The starting design is a 125-residue nanobody against a DUF5318 domain-containing protein from Corynebacterium.

Target sequence: MFAYRYEISHEWARRQTLRDFHAGRLLLSDVCDADFLLRTASEFHGSPAERPCPICGGEMRDVKWVYGDALGRRANTARSEDEIDRLVAEVGPITVHFVEVCPECKWNYLCKAFTACPVG

Starting nanobody: QVQLQESGGGLVQAGGSLRLSCTTSGFTSSINVVSWFRQAPGEEREFVGAIWWGDGNTYYADSVKGRFTISRDNAKNTFYLQMNSLKTEDTAVYYCAAATIISEDRPWNGFKYYWGQGTQVTVSS

This is the structural model for those sequences.
Amino acid sequence: MFAYRYEISHEWARRQTLRDFHAGRLLLSDVCDADFLLRTASEFHGSPAERPCPICGGEMRDVKWVYGDALGRRANTARSEDEIDRLVAEVGPITVHFVEVCPECKWNYLCKAFTACPVG
Amino acid sequence: QVQLQESGGGLVQAGGSLRLSCTTSGFTSSINVVSWFRQAPGEEREFVGAIWWGDGNTYYADSVKGRFTISRDNAKNTFYLQMNSLKTEDTAVYYCAAATIISEDRPWNGFKYYWGQGTQVTVSS
């Protein structure tokens, strides 16, 4: 078992990015640049997002992207909750990035980060 | 410096099997994912499947799911595409591609791709 702790929210930065885009300070290619592998991971390992794409209005996916030195070659991958539970049990605390992805227009943004910690 | 080499292509009858190999060399950082693509004449390049390096998670296009399997041999820096129950519509040049993370700022979205030269698979009826 694990719990998410030490939330870092990026919602303020997300709003600023959207303001910059709508003001013309960022191009579409600057914000709608989700890589093919990120989009593929979102379809296979992601879950339906609660809110629509802020650019195109389409349905988004949320992906949990994991990091940590103890993960070695398993770092930088998309994971399910069950997989995160097993990883935390094996290696201890890891960083989890919640990334929203629009498969249609390629919008992507890191919305929040947590440390996934063993419960005990 | 970075090289991918496909092999194992050829002519096979429908219902048959082939195993393609993708040998990788020259990588200075770990490969994060290896993908297989295919391209038939006059068609756009189509995703076939991928394997993530870490735990070997695989995923496949619907058109090949259940028939194709991707695997790796860590000792030989080699990735395989096992193709079973081949159909004539599987005829294509098959490419392997390796992706590495190059962005420290956005590692979920900073992949660089390296492509092989392709190997022809022809499935006769």
């Amino acid at each position: 078992m694990f719990a998410y702790r030490y939330e870092i929210s990026h919602e303020w930065a997300r709003r600023q990015t959207l303001r910059d885009f709508h003001a013309g300070r960022l191009l579409l290619s600057d914000v709608c640049d989700a890589d093919f592998l990120l989009r593929t991971a979102s379809e296979f390992h992601g879950s339906p997002a609660e809110r629509p794409c802020p650019i195109c209005g389409g349905e988004m996916r949320d992906v949990k992207w994991v990091y940590g030195d103890a993960l070695g070659r398993r770092a930088n991958t998309a994971r399910s909750e069950d997989e995160i539970d097993r990883l935390v049990a094996e290696v201890g605390p890891i960083t989890v990035h919640f990334v929203e992805v629009c498969p249609e227009c390629k919008w992507n943004y890191l919305c929040k980060a947590f440390t996934a910690c063993p419960v005990g | 410096q970075v090289q991918l080499q496909e092999s194992g292509g050829g002519l096979v009858q429908a219902g048959g099997s082939l195993r393609l190999s993708c040998t990788t060399s020259g990588f200075t950082s770990s490969i994060n994912v290896v993908s297989w693509f295919r391209q038939a004449p006059g068609e756009e390049r189509e995703f076939v499947g991928a394997i993530w390096w870490g735990d070997g998670n695989t995923y496949y296009a619907d058109s090949v799911k259940g028939r194709f399997t991707i695997s790796r041999d860590n000792a030989k820096n080699t990735f395989y595409l096992q193709m079973n129950s081949l159909k004539t519509e599987d005829t294509a040049v098959y490419y392997c591609a390796a992706a590495t993370i190059i962005s420290e700022d956005r590692p979920w979205n900073g992949f660089k791709y390296y492509w092989g030269q392709g190997t022809q698979v022809t499935v006769s009826s």

All structures and binding outcomes here are computed predictions, not measurements. Numbering runs sequentially along each chain rather than by an antibody scheme.

The nanobody's CDR3 lays Trp108 against target Leu38, Trp65, Val99 and Leu110, while its Asn109, Phe111 and Tyr113 gather around target Asp35. In CDR2, Asp55 forms a salt bridge with target Arg79, and Tyr59 rests on target Thr40, Phe44 and His45. Framework residues Phe37 and Phe47 cover target Phe36. Each round makes its swaps in the reference, the best nanobody so far.

## Round 1

Q: For predicted binding, is Gly110Asn an upgrade or a downgrade?

A: An upgrade, and it becomes the reference. Neither residue at this CDR3 position keeps hold of the target, so direct contacts don't explain the gain. Elsewhere, binder Trp52 and Asp55 now meet target Ala78 and Arg74, respectively.

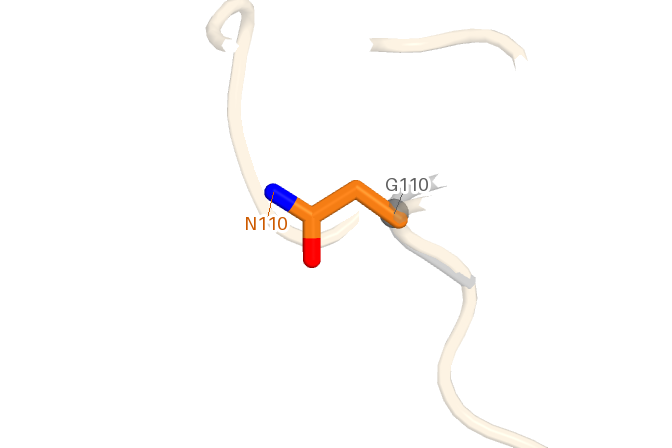
Gly110Asn, with the old residue gray and the new orange; target residues, otherwise blue, are too distant to be drawn. Here and below, any dashes link polar atoms that lie close in one sampled model; the discussion ignores those that don't recur across predictions.

## Round 2

Q: Is Asp55Tyr bad news for binding?

A: Yes, predicted binding suffers, and the reference stays. This CDR2 aspartate leans on target Arg74 and pairs with target Arg79, whereas tyrosine only lies against the latter. A negative charge probably suits these arginines better than a neutral ring.

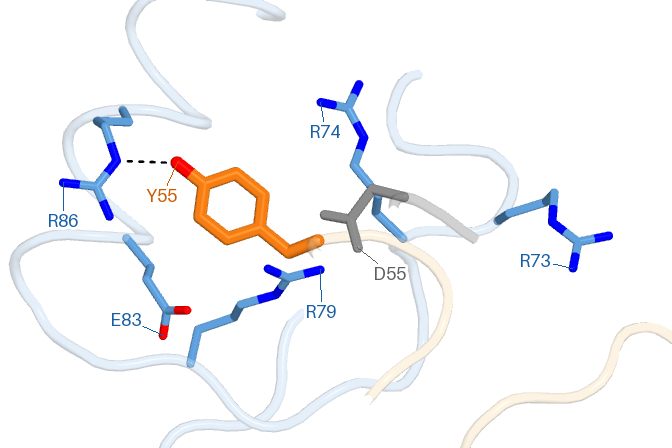
Asp55Tyr with target Arg73, Arg74, Arg79 and Glu83.

## Round 3

Q: Which label fits Ala99Leu: beneficial, detrimental or neutral?

A: Strongly detrimental in the prediction, so it is dropped. Ala99 in CDR3 just grazes target Leu37, and the leucine variant cannot be reliably placed on the target. There may be no room for a larger side chain.

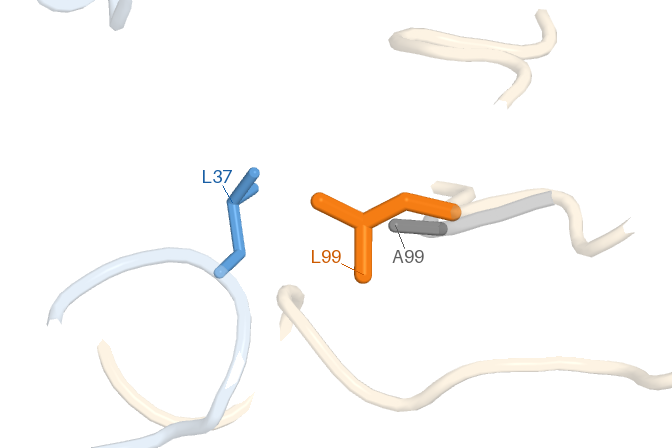
Ala99Leu laid onto the earlier design's pose, with target Leu37.

## Round 4

Q: Does Ile102Arg impair binding?

A: No, it greatly improves predicted binding and joins the reference. Neither side chain makes a lasting target contact, but further along CDR3, Pro107 now meets target Asn76, and the backbone of binder Trp108 hydrogen-bonds to it. The benefit may come indirectly, through the loop's shape.

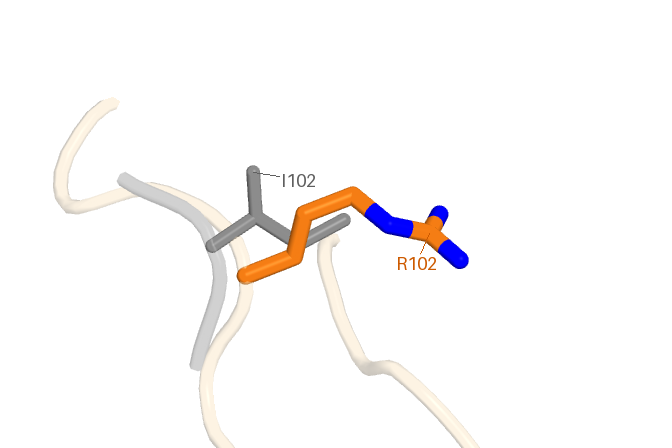
Ile102Arg, with no target residue near enough to draw.

## Round 5

Q: With Asn32Thr + Phe111Trp, is binding tightened or loosened?

A: Tightened, by the look of the model, and both are kept. In CDR1, Thr32 gives up a hydrogen bond to the backbone of target Asn76. In CDR3, Trp111 retains phenylalanine's contacts with target Leu37 and Trp65 and adds target Asp35 and Asn76. Binder Trp52 also gains a hydrogen bond to target His45. The broader ring may fill the site better, but neither swap is tested alone.

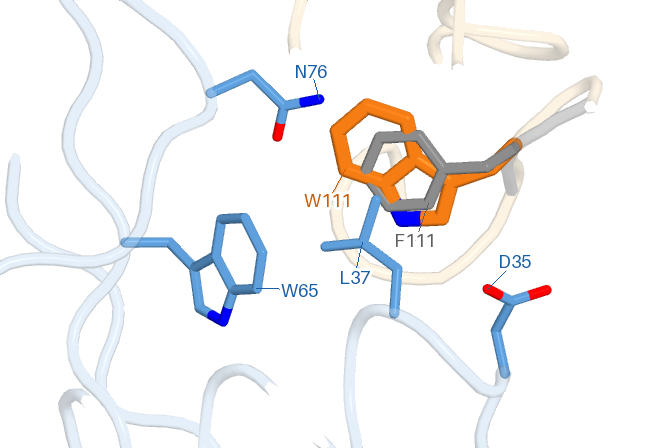
Phe111Trp with target Asp35, Leu37, Trp65 and Asn76.

## Round 6

Q: Is Ser30Ile + Gly54Arg harmful or helpful?

A: Very harmful, as predicted here, and neither is kept. Ile30 in CDR1 loses serine's faint touch on target Arg73. In CDR2, Arg54 puts a positive charge against that arginine, which glycine only brushed, and binder Trp53 loses contact with it. Repulsion is plausible, though the two swaps cannot be separated.

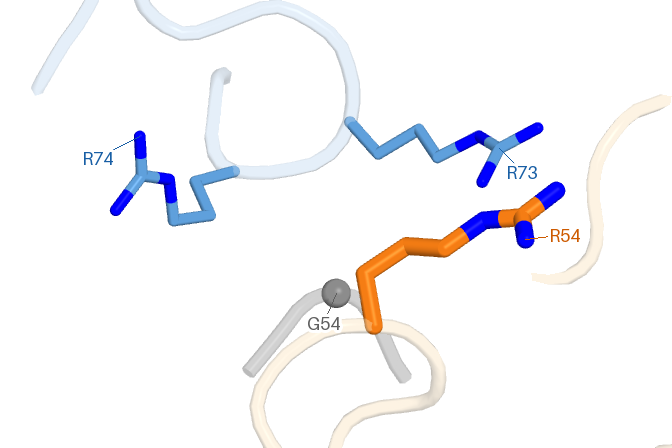
Gly54Arg with target Arg73 and Arg74.

## Round 7

Q: Is the Thr32Leu variant an upgrade or a downgrade?

A: A predicted downgrade, so Thr32 stays. This CDR1 threonine skims target Asn76 and Thr77, while leucine settles against target Arg73. Binder Trp52 loses its hydrogen bond to target His45, suggesting that the greasier side chain shifts the neighbouring loop.

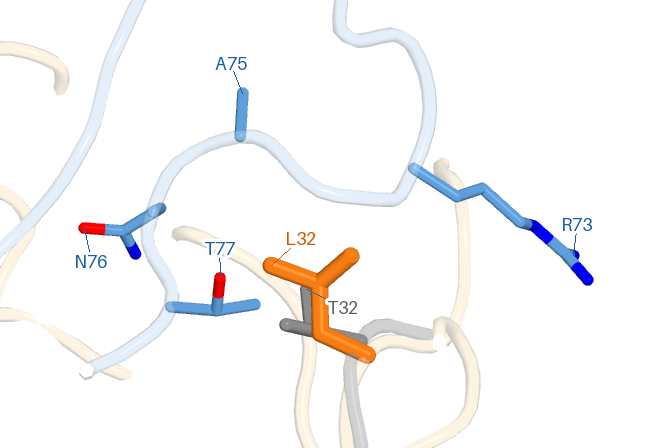
Thr32Leu with target Arg73, Ala75, Asn76 and Thr77.

## Round 8

Q: Does Trp111Val spell bad news for binding?

A: Yes, predicted binding suffers badly, and the reference stands. Binder Trp111 spans target Asp35, Leu37, Trp65 and Asn76; with valine, no trustworthy complex emerges. Since both phenylalanine and tryptophan support the interface, this site seems to need a broad aromatic ring.

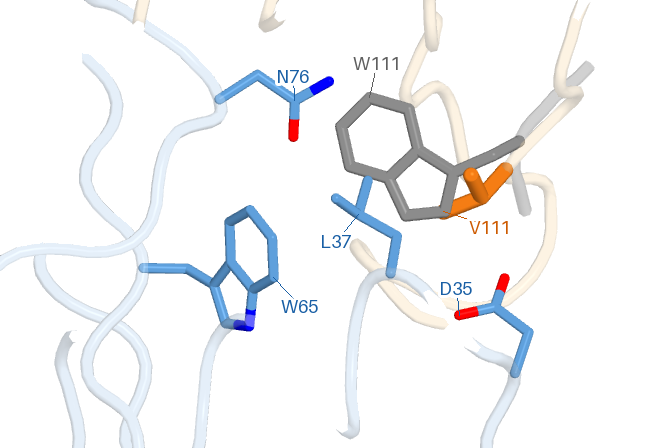
Trp111Val with target Asp35, Leu37, Trp65 and Asn76.

## Round 9

Q: Is Tyr113Leu best labelled beneficial, detrimental or neutral?

A: Highly detrimental to modelled binding, and it is discarded. This CDR3 tyrosine lies against target Asp35 and Leu37, hydrogen-bonding to the first and to the backbone of the second. Leucine leaves the binding mode uncertain, perhaps because it offers neither ring nor hydroxyl.

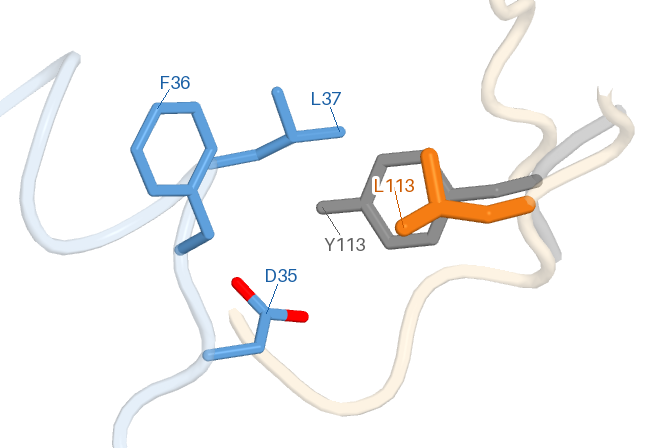
Tyr113Leu with target Asp35, Phe36 and Leu37.

## Round 10

Q: Does Asn57Tyr impair binding?

A: Yes, predicted binding is severely impaired, so Asn57 remains. This CDR2 asparagine hydrogen-bonds to target Glu83. Tyrosine instead presses on target His45, which loses its hydrogen bond with binder Trp52. The added packing apparently cannot repay those polar contacts.

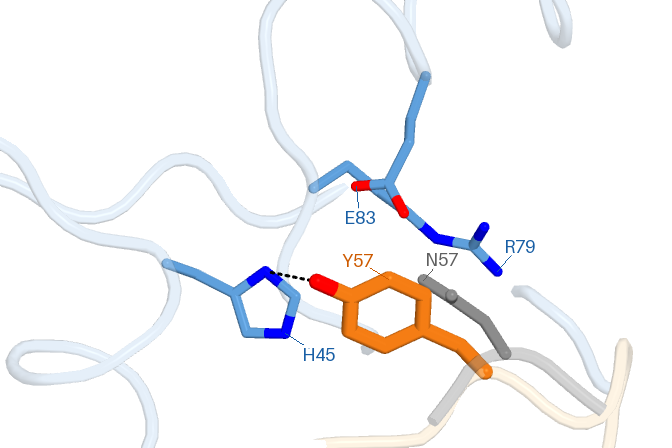
Asn57Tyr with target His45, Arg79 and Glu83.

## Round 11

Q: Does Tyr59Trp tighten or loosen binding?

A: It loosens it in the model and is set aside. In CDR2, tryptophan keeps tyrosine's contacts with target Phe44 and His45, reaches target Ala41 and hydrogen-bonds to target Thr40. However, binder Trp108 and Trp111 lose their hold on target Asn76, so the local gain may cost CDR3 its fit.

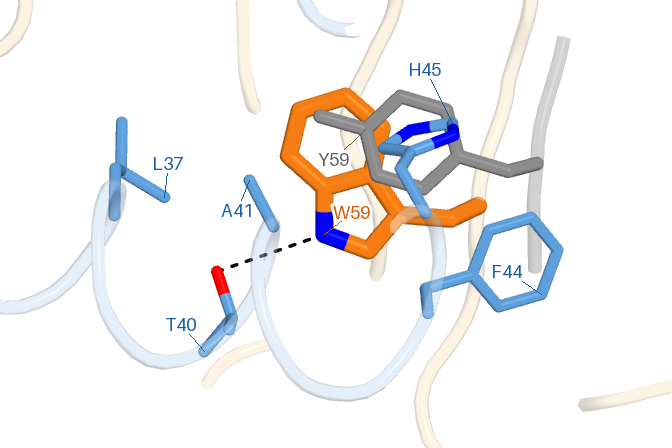
Tyr59Trp with target Thr40, Ala41, Phe44 and His45.

## Round 12

Q: Is Trp53Asp + Trp108Tyr harmful or helpful?

A: Helpful, according to the prediction, and both enter the reference. In CDR2, Asp53 replaces packing against target Arg73 with a salt bridge. In CDR3, the smaller Tyr108 loses target Leu110 but retains target Leu38, Trp65 and Val99, plus its backbone bond to target Asn76. The charge pair is an appealing explanation, but neither swap is isolated.

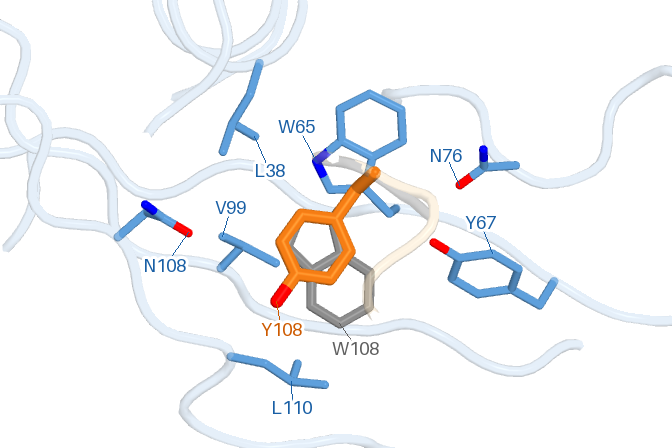
Trp108Tyr with target Leu38, Trp65, Asn76, Val99 and Leu110.

## Round 13

Q: For binding, is Val33Trp + Tyr113Leu an upgrade or a downgrade?

A: A steep predicted downgrade, and the reference holds. Val33 in CDR1 and Tyr113 in CDR3 both engage target Leu37, but the variant finds no dependable placement. Tyr113Leu was already damaging alone, so the effect of Val33Trp is unknown.

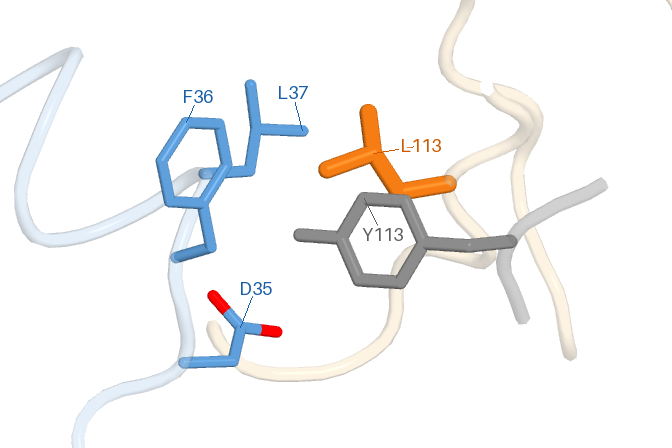
Tyr113Leu with target Asp35, Phe36 and Leu37.

## Round 14

Q: Is Tyr59Asn + Asn109Gly bad news?

A: Yes, computed binding falls sharply, and both are dropped. Binder Tyr59 covers target Phe44 and His45, while binder Asn109 hydrogen-bonds to the backbone of target Asp33 and Asp35. The variant's structure is too uncertain to read, and either swap could be responsible.

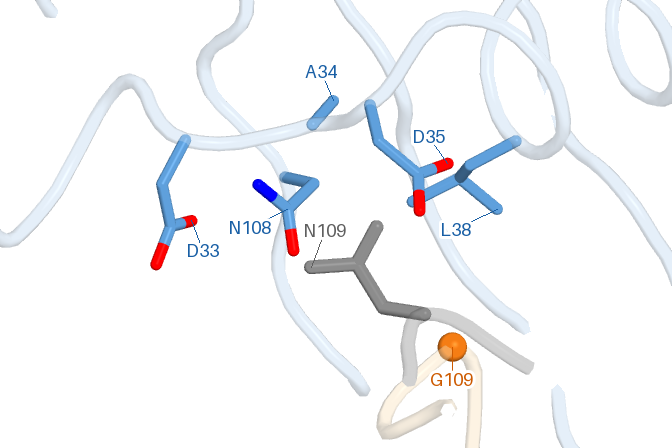
Asn109Gly with target Asp33, Ala34, Asp35 and Leu38.

## Round 15

Q: Which describes Asn109Ser: beneficial, detrimental or neutral?

A: Detrimental by a wide predicted margin, so Asn109 stays. Besides bonding to the target backbone, this CDR3 asparagine nestles against target Ala34 and Leu38. Serine yields no convincing complex, probably because it is too short to replace the amide.

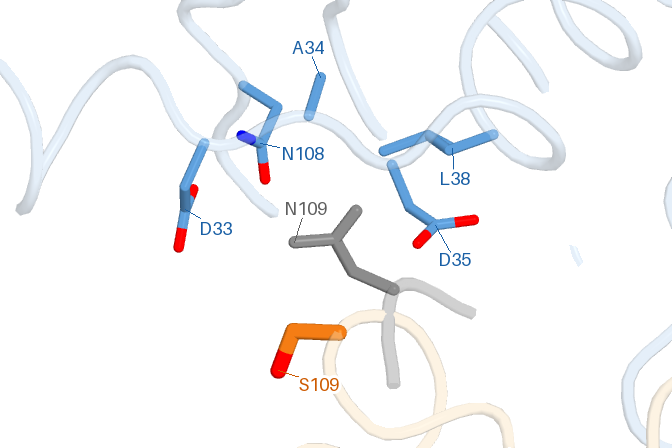
Asn109Ser laid onto the earlier design's pose, with target Asp33, Ala34, Asp35 and Leu38.

## Round 16

Q: Does Thr32Ser + Asp55Asn impair binding?

A: Yes, heavily in the model, and neither is kept. Binder Ser32 loses threonine's light contacts with target Asn76 and Thr77. Binder Asn55 gives up the salt bridge to target Arg79, and binder Trp52 parts from target His45 and Ala78. The lost charge echoes Asp55Tyr, though Thr32Ser may contribute.

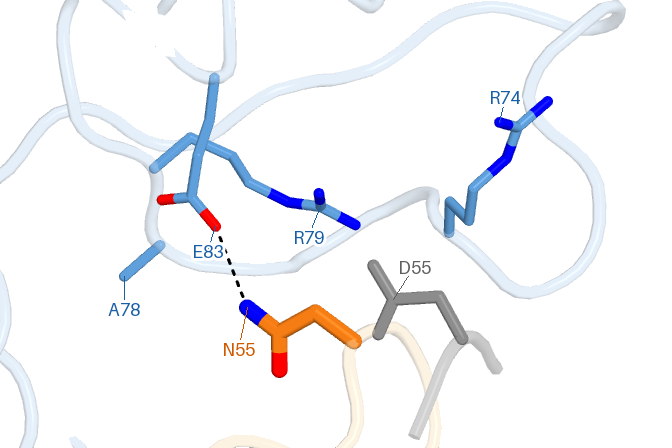
Asp55Asn with target Arg74, Ala78, Arg79 and Glu83.

## Round 17

Q: With Ala99Pro + Tyr108Asn, is binding tightened or loosened?

A: Greatly loosened, the prediction suggests, leaving the reference unchanged. Binder Ala99 grazes target Leu37, and binder Tyr108 sits among target Leu38, Trp65 and Val99. The variant has no reliable binding mode. Proline may distort CDR3, asparagine may suit that hydrophobic patch poorly, or both.

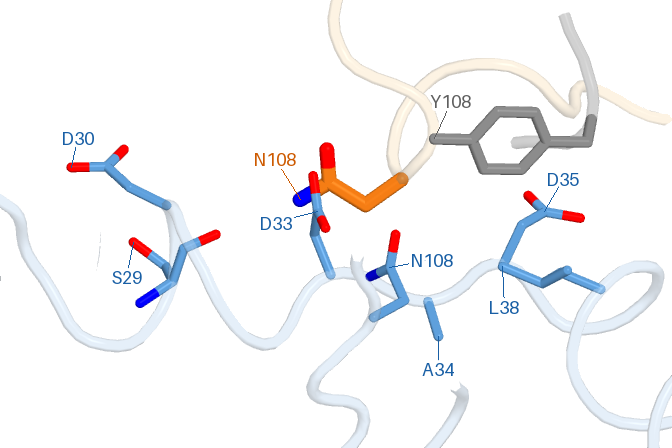
Tyr108Asn laid onto the earlier design's pose, with target Asp33, Asp35, Leu38 and Asn108.

## The resulting design

The best design comes from round 12 and is predicted to bind far better than the start. It carries Asn32Thr + Trp53Asp + Ile102Arg + Trp108Tyr + Gly110Asn + Phe111Trp.

Final sequence: QVQLQESGGGLVQAGGSLRLSCTTSGFTSSITVVSWFRQAPGEEREFVGAIWDGDGNTYYADSVKGRFTISRDNAKNTFYLQMNSLKTEDTAVYYCAAATIRSEDRPYNNWKYYWGQGTQVTVSS

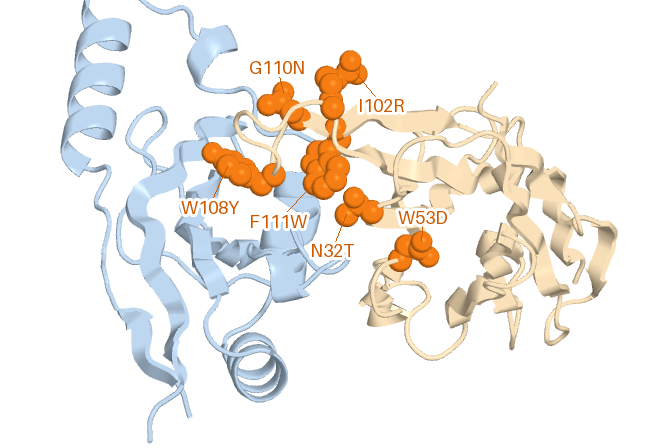
The whole final complex, with the target pale blue, the binder pale orange and side chains changed from the start as orange spheres.

In CDR3, the predictions favor aromatics at 108 and 111 against the target's Leu37, Leu38 and Trp65, with binder Asn109 and Tyr113 hydrogen-bonding around target Asp35. They also favor binder Arg102 and Asn110, although neither steadily touches the target.

In CDR2, they favor Asp55 facing target Arg79, Asn57 facing target Glu83, and Tyr59 on target Phe44 and His45. Binder Asp53 complements target Arg73, though its support comes from a paired swap.

The predictions argue against shrinking binder positions 109, 111 or 113, neutralizing 55, or placing leucine at 32 or 99, tyrosine at 57 or tryptophan at 59. More tentatively, they disfavor added positive charge beside target Arg73.